# A minibinder against bacterial acyl carrier protein

This site on bacterial acyl carrier protein mixes exposed hydrophobic side chains with aspartates and glutamates. A binder has to cover the oily surface while accommodating nearby charges that are costly to remove from water. Nothing here has been assayed: all structures and effects on binding are a model's predictions.

Target sequence: MKQELKKHMEERFMFEFDSDITEDTDLFKAGILDSFGYISLMTHIEEEYGVPLGDEILGNVAVSLSGIVAFVDAARLRAAGSR

Starting binder, 77 residues: SPRIRAQLADFLRKLPKTPFSESAQVIKDFMKLVTDEEVLDILSHYLGEVEAARTDQQTRRAAHGLIDALFSYVARN

In silico complex, binder last:
């Protein structure tokens, strides 16, 4: 998942992860991602991986590769244990 | 306001997938479901921009503005 998302983000937003833009870089602060791009990315993730992300996509998500992976993993755990 | 958050999440997923010609109608339909005055004010403002738009670029810009404004609302609430 992480490596696939990394490649997808590089292609969608036309940048490359490197020593300046790392897996922990806040992509909003870097100017790489905006709210439209974020929603489009999260919608893609829901559809590609079959993960119901709920309304937490509006929450306080750290907008870096590592933060998005952690958010999706947490959503998978909630779905697996959902009542 | 868990209800408004769920409504906003659904709307925000829908809007980027909406053809530009349908953006005004999608915003109008959502306004029928919302009672929060601040959200209605935000929607009304950007509906005006979408309806005034003459190009797809103008519609896209209005849609981006709407999405940013709604994220700001959620951050404050």
């Amino acid at each position: 998942m992480k490596q696939e998302l990394k490649k997808h983000m590089e292609e969608r937003f036309m940048f490359e992860f490197d020593s300046d833009i790392t897996e922990d870089t806040d992509l909003f602060k870097a100017g790489i991602l905006d709210s439209f791009g974020y929603i489009s990315l999260m919608t893609h993730i829901e559809e590609e991986y079959g993960v119901p992300l709920g309304d937490e996509i509006l929450g306080n998500v750290a907008v870096s590769l590592s933060g998005i992976v952690a958010f999706v993993d947490a959503a998978r755990l909630r779905a697996a244990g959902s009542r | 306001s868990p209800r408004i958050r769920a409504q906003l999440a659904d709307f925000l997923r829908k809007l980027p997938k909406t053809p530009f010609s349908e953006s005004a109608q999608v915003i109008k339909d959502f306004m029928k479901l919302v009672t929060d005055e601040e959200v209605l004010d935000i929607l009304s403002h950007y509906l005006g921009e979408v309806e005034a738009a003459r190009t797809d670029q103008q519609t896209r810009r209005a849609a981006h503005g709407l999405i940013d404004a709604l994220f700001s609302y959620v951050a404050r609430n």

The binder meets the target with two helices. Helix 1 runs across target Phe36, Ile39 and Leu58 and reaches target Glu46 and Glu47. Helix 4 lies along target Asp34, Ser35 and Phe36, continuing to Tyr38 and Leu58. Each variant makes one replacement in the template, the best binder so far, and is compared with it.

## The inner faces of helices 1 and 4

Against the template, p.Ile67Glu likely loses on predicted binding. Binder Ile67, on helix 4, rests against target Ser35 and Phe36, whereas the glutamate variant cannot be placed reliably on the target. Burying a carboxylate beside an aromatic ring is a plausible cost.

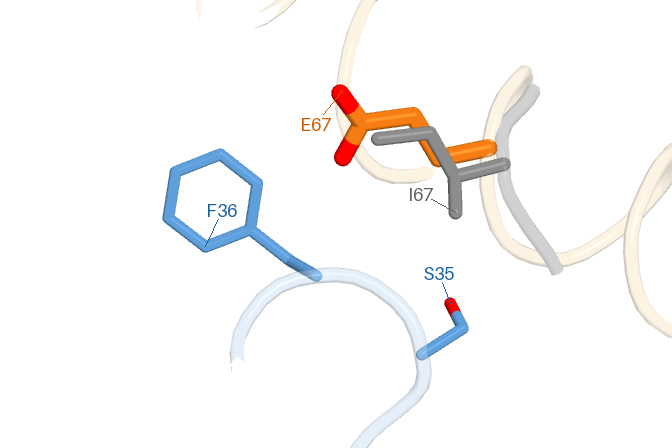
Close-up of p.Ile67Glu, with the old side chain in gray, the new one in orange, and target Ser35 and Phe36 in blue. Throughout, dashed lines are the polar contacts of just the one model drawn; some don't hold up in repeat predictions, and the text doesn't count them.

The replacement p.Leu8Glu seems to hurt modelled binding. Binder Leu8, on helix 1, only grazes target Leu58, yet the variant has no dependable bound arrangement. So slight a contact explains little; the leucine may support the binder's own fold, or the acidic target may repel the added charge.

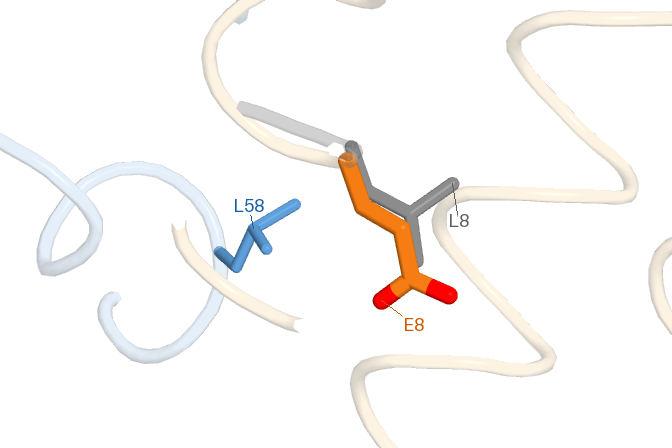
The p.Leu8Glu replacement beside target Leu58.

Prediction places p.Arg13Asn below the template. Binder Arg13, on helix 1, forms a salt bridge with target Glu46, hydrogen-bonds to the backbone of target Gly54 and leans on target Ile57. With asparagine, the docking is uncertain. A short, neutral amide presumably cannot supply arginine's reach or charge.

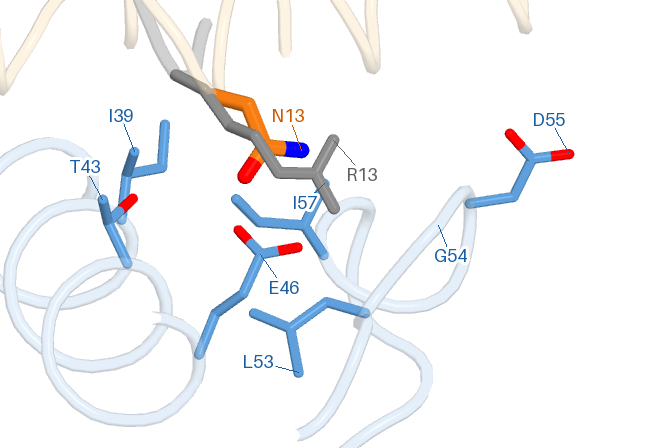
View of p.Arg13Asn with target residues including Glu46, Gly54 and Ile57.

All told, the p.Pro16Val variant is predicted to bind far more strongly, and it becomes the template. Binder Pro16 contacts only target Phe36, while Val16 also meets target Ile39 and Ser40. Elsewhere, binder Arg5 settles against target Asp55, and binder Phe20 against target Phe36. The branched side chain probably covers the hydrophobic surface more fully, and restoring the backbone NH that proline lacks may also steady helix 1.

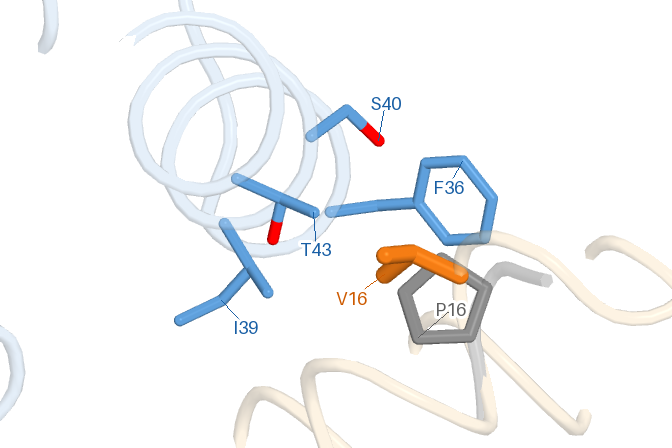
The p.Pro16Val replacement among target Phe36, Ile39, Ser40 and Thr43.

## Around target Leu58

In the model, p.Ala9Tyr appears to impair binding. Binder Ala9, on helix 1, fits against target Asp55 and Leu58. Tyrosine keeps both, reaches target Gly54 and Ile57, and hydrogen-bonds to target Glu46, while the backbone of binder Ala6 gains a bond to target Asp55. However, binder Arg13 loses its bond to the target Gly54 backbone, suggesting that the ring intrudes on the arginine's site.

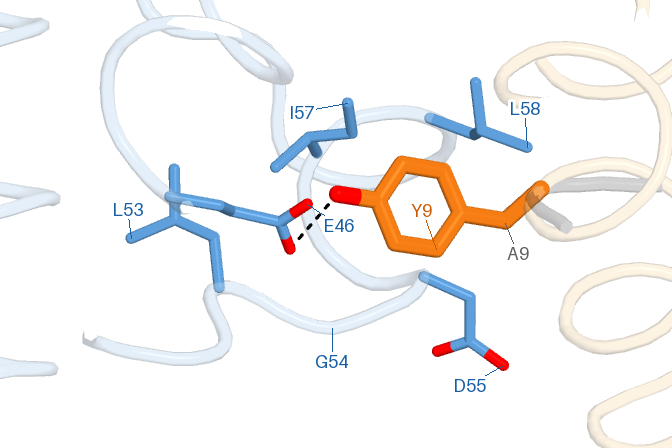
Close-up of p.Ala9Tyr with target Glu46, Gly54, Asp55, Ile57 and Leu58.

Next comes p.Phe71Gly: by prediction, probably a worse binder. Binder Phe71, on helix 4, covers target Ser35, Tyr38 and Leu58, and glycine hardly reaches the last of these. Binder Arg60 takes over from His64 at target Asp34 and Phe36, and binder Arg13 picks up target Ile57. These shifts apparently cannot offset the missing side chain, and glycine may also loosen the helix.

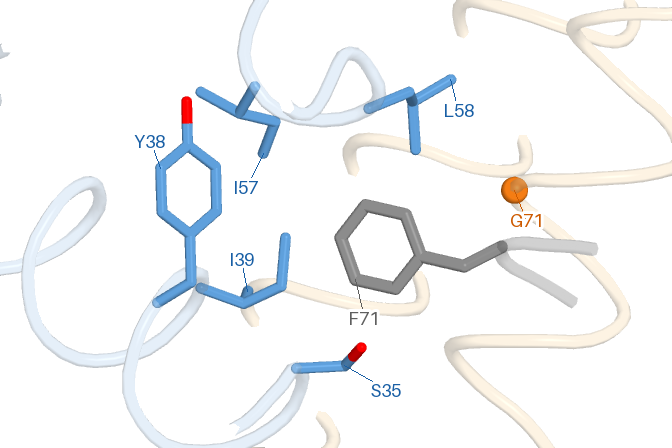
The p.Phe71Gly replacement facing target Ser35, Tyr38 and Leu58.

Against the template, p.Leu12Lys likely loses on computed binding, and by a wide margin. Binder Leu12, on helix 1, sits on target Ile39 and Leu58; with lysine, no trustworthy complex emerges. Although the target is acidic, this spot is hydrocarbon, so the charge would probably be buried without a partner.

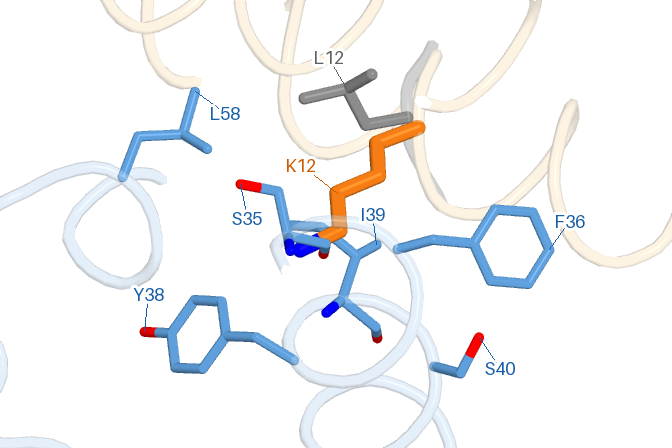
The p.Leu12Lys variant laid onto the earlier design's pose, with target residues including Ile39 and Leu58.

The replacement p.Phe71Leu seems not to matter for predicted binding, and the template keeps phenylalanine. Leucine holds target Ser35 and Leu58 but gives up Tyr38. Binder Arg13 gains target Ile57, while binder Leu12 slips off target Leu58. Read alongside glycine, this suggests that position 71 needs hydrophobic bulk, which need not be aromatic.

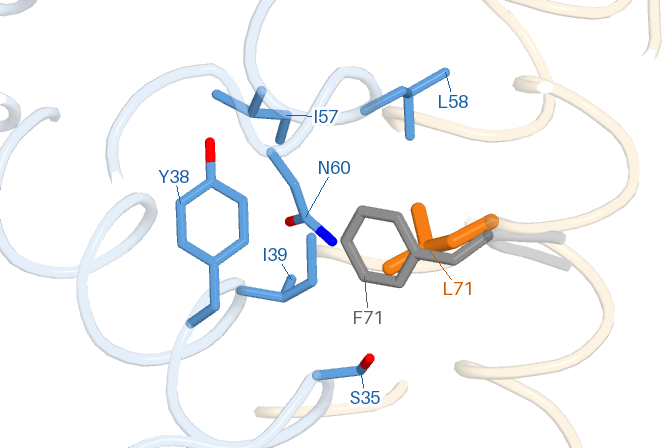
View of p.Phe71Leu near target Ser35, Tyr38 and Leu58.

## The middle of helix 1

Computed binding puts p.Arg13Thr below the template. The arginine's salt bridge to target Glu46 and its bond to the target Gly54 backbone disappear, leaving threonine to brush target Ile39, Thr43 and Ile57. Like asparagine, it is uncharged and seems too short for the task.

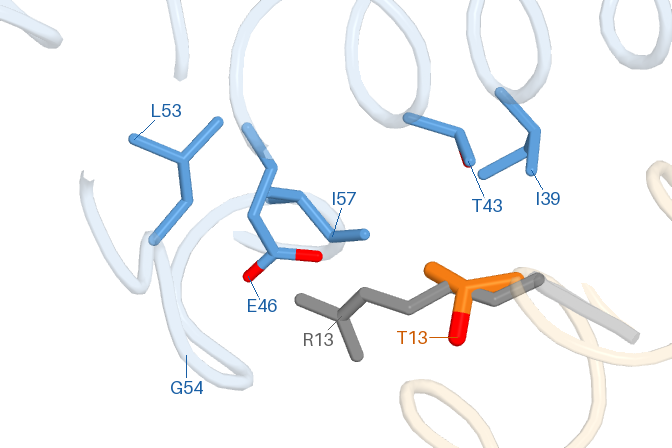
Close-up of p.Arg13Thr with target Ile39, Thr43, Glu46, Gly54 and Ile57.

Overall, the p.Leu12Met variant is expected to bind more strongly, and it is carried forward. Methionine touches the same target residues as leucine, Ile39 and Leu58, so the contacts alone do not explain the gain. Its flexible, unbranched chain may fit between them more comfortably while staying nonpolar.

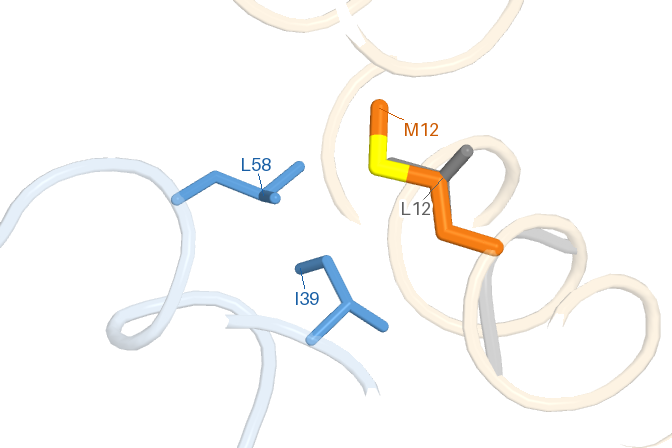
The p.Leu12Met replacement beside target Ile39 and Leu58.

## The acidic edges

In the model, p.His64Asn appears to improve binding, and it joins the template. Binder His64, on helix 4, hydrogen-bonds to target Asp34 and touches target Phe36. Asparagine lies against both and bonds instead to the backbone of target Ser35 and Phe36. These residues begin a helix, where free backbone NH groups could suit a compact amide. Binder Arg60 also gains a salt bridge to target Asp34, and both it and binder Ala63 now contact target Phe36.

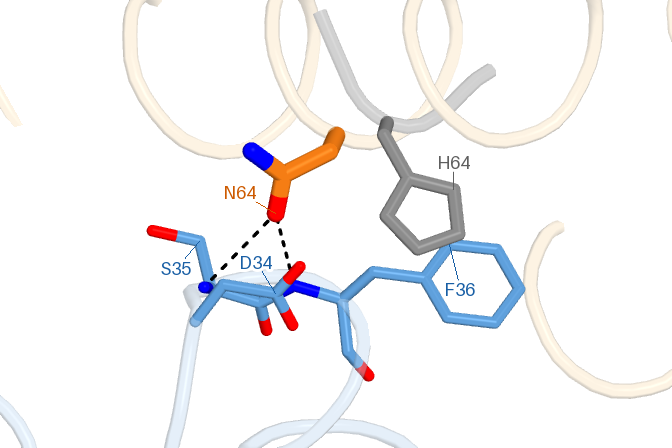
View of p.His64Asn with target Asp34, Ser35 and Phe36.

For p.Ala9Lys, the prediction reads: probably a worse binder. Lysine keeps alanine's contact with target Leu58, trades target Asp55 for Gly54 and Ile57, and forms a salt bridge with target Glu46. As with tyrosine, binder Arg13 loses its bond to the target Gly54 backbone. Both long side chains may compete with an arginine that already serves this edge.

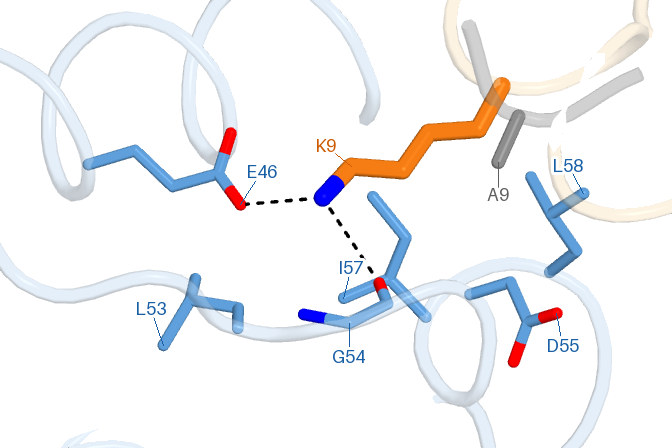
The p.Ala9Lys replacement among target Glu46, Gly54, Asp55, Ile57 and Leu58.

## The hydrophobic centre

Against the template, p.Ile67Leu likely ties on predicted binding, so isoleucine stays. Both isomers lie against target Ser35 and Phe36. Given the glutamate result, nonpolar character seems to count for more here than the position of the branch.

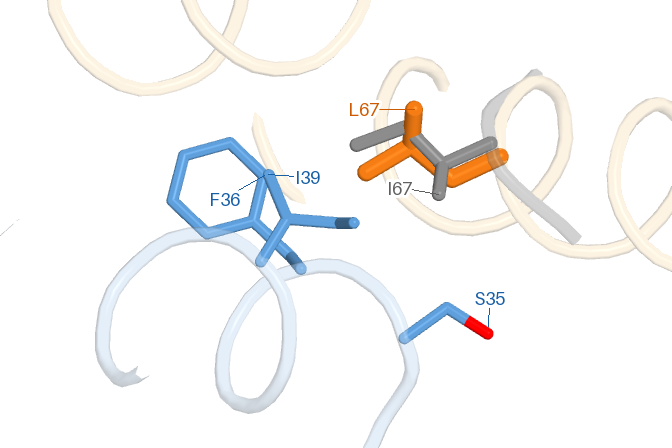
Close-up of p.Ile67Leu with target Ser35, Phe36 and Ile39.

The replacement p.Met12Trp seems to hurt modelled binding severely. Tryptophan still contacts target Ile39 and Leu58, but binder Arg5 loses a salt bridge to target Asp55. The large, rigid indole may wedge helix 1 out of position where leucine and methionine fit.

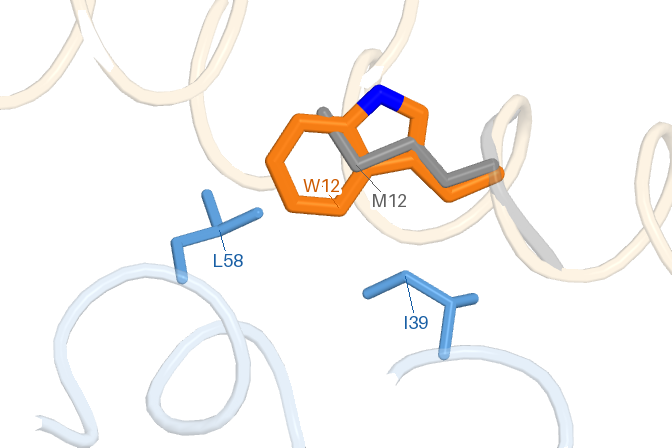
View of p.Met12Trp against target Ile39 and Leu58.

## From helix 1 into helix 2

The model ranks p.Arg13His below the template. Histidine hydrogen-bonds to target Thr43 and Glu46 and rests on the threonine, but it lacks arginine's salt bridge and bond to the target Gly54 backbone. Shorter and mostly neutral, it supports the inference from asparagine and threonine that polarity alone is insufficient.

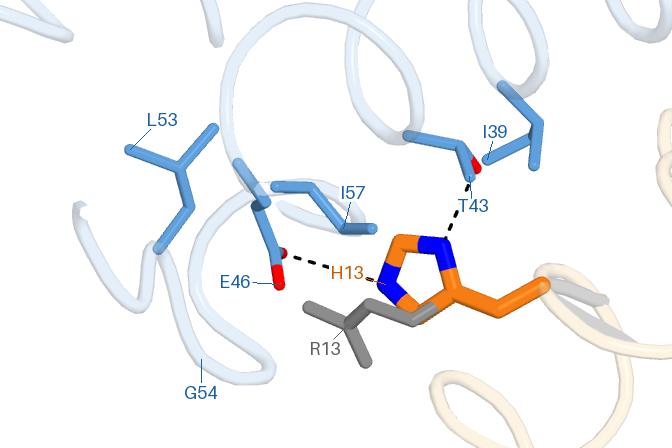
The p.Arg13His replacement near target Thr43, Glu46 and Gly54.

On balance, the p.Lys17Arg variant is predicted to bind about as well as the template, which keeps lysine. Either side chain extends from helix 1 across target Thr43 to form a salt bridge with target Glu47. The shared positive charge presumably matters more than the group carrying it.

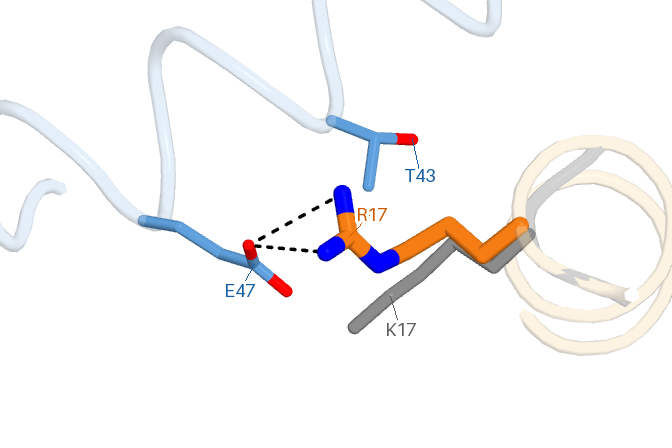
Close-up of p.Lys17Arg with target Thr43 and Glu47.

The replacement p.Phe20Pro appears to leave computed binding about the same, and it is not kept. Binder Phe20, on helix 2, touches target Phe36, while proline makes no lasting contact. The ring may add little because other binder residues already surround that target side chain.

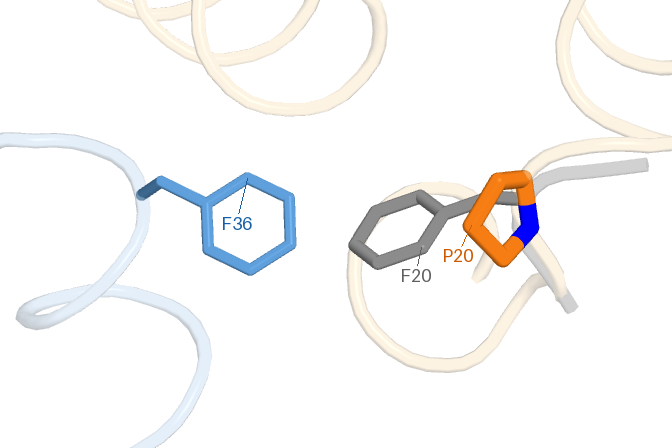
View of p.Phe20Pro beside target Phe36.

## The whole interface

The best design overall is p.Leu12Met/p.Pro16Val/p.His64Asn. It is predicted to bind far better than the starting binder, and its interface is modelled with confidence.

Final binder: SPRIRAQLADFMRKLVKTPFSESAQVIKDFMKLVTDEEVLDILSHYLGEVEAARTDQQTRRAANGLIDALFSYVARN

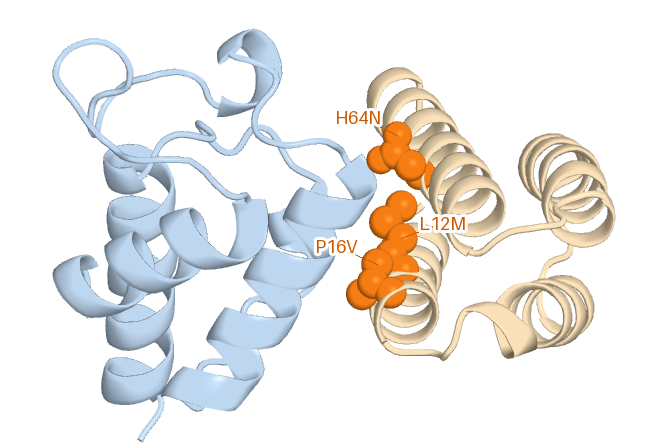
The whole final complex, with the target in pale blue, the binder in pale orange and the side chains that differ from the start as orange spheres.

The predictions favor well-fitted nonpolar side chains over target Phe36, Ile39 and Leu58. On the binder, that means valine at 16, methionine at 12, isoleucine or leucine at 67, and phenylalanine or leucine at 71. The ring at binder position 20 seems dispensable.

Around this centre, they favor binder Arg13 linking target Glu46 to the Gly54 backbone, lysine or arginine at binder position 17 facing target Glu47, and binder Asn64 bonding to the backbone of target Ser35 and Phe36. Binder position 9 fares best as a small alanine, even though larger residues touch more of the target. The predictions argue against glutamate at binder positions 8 and 67, lysine or tryptophan at 12, shorter neutral residues at 13, proline at 16 and glycine at 71.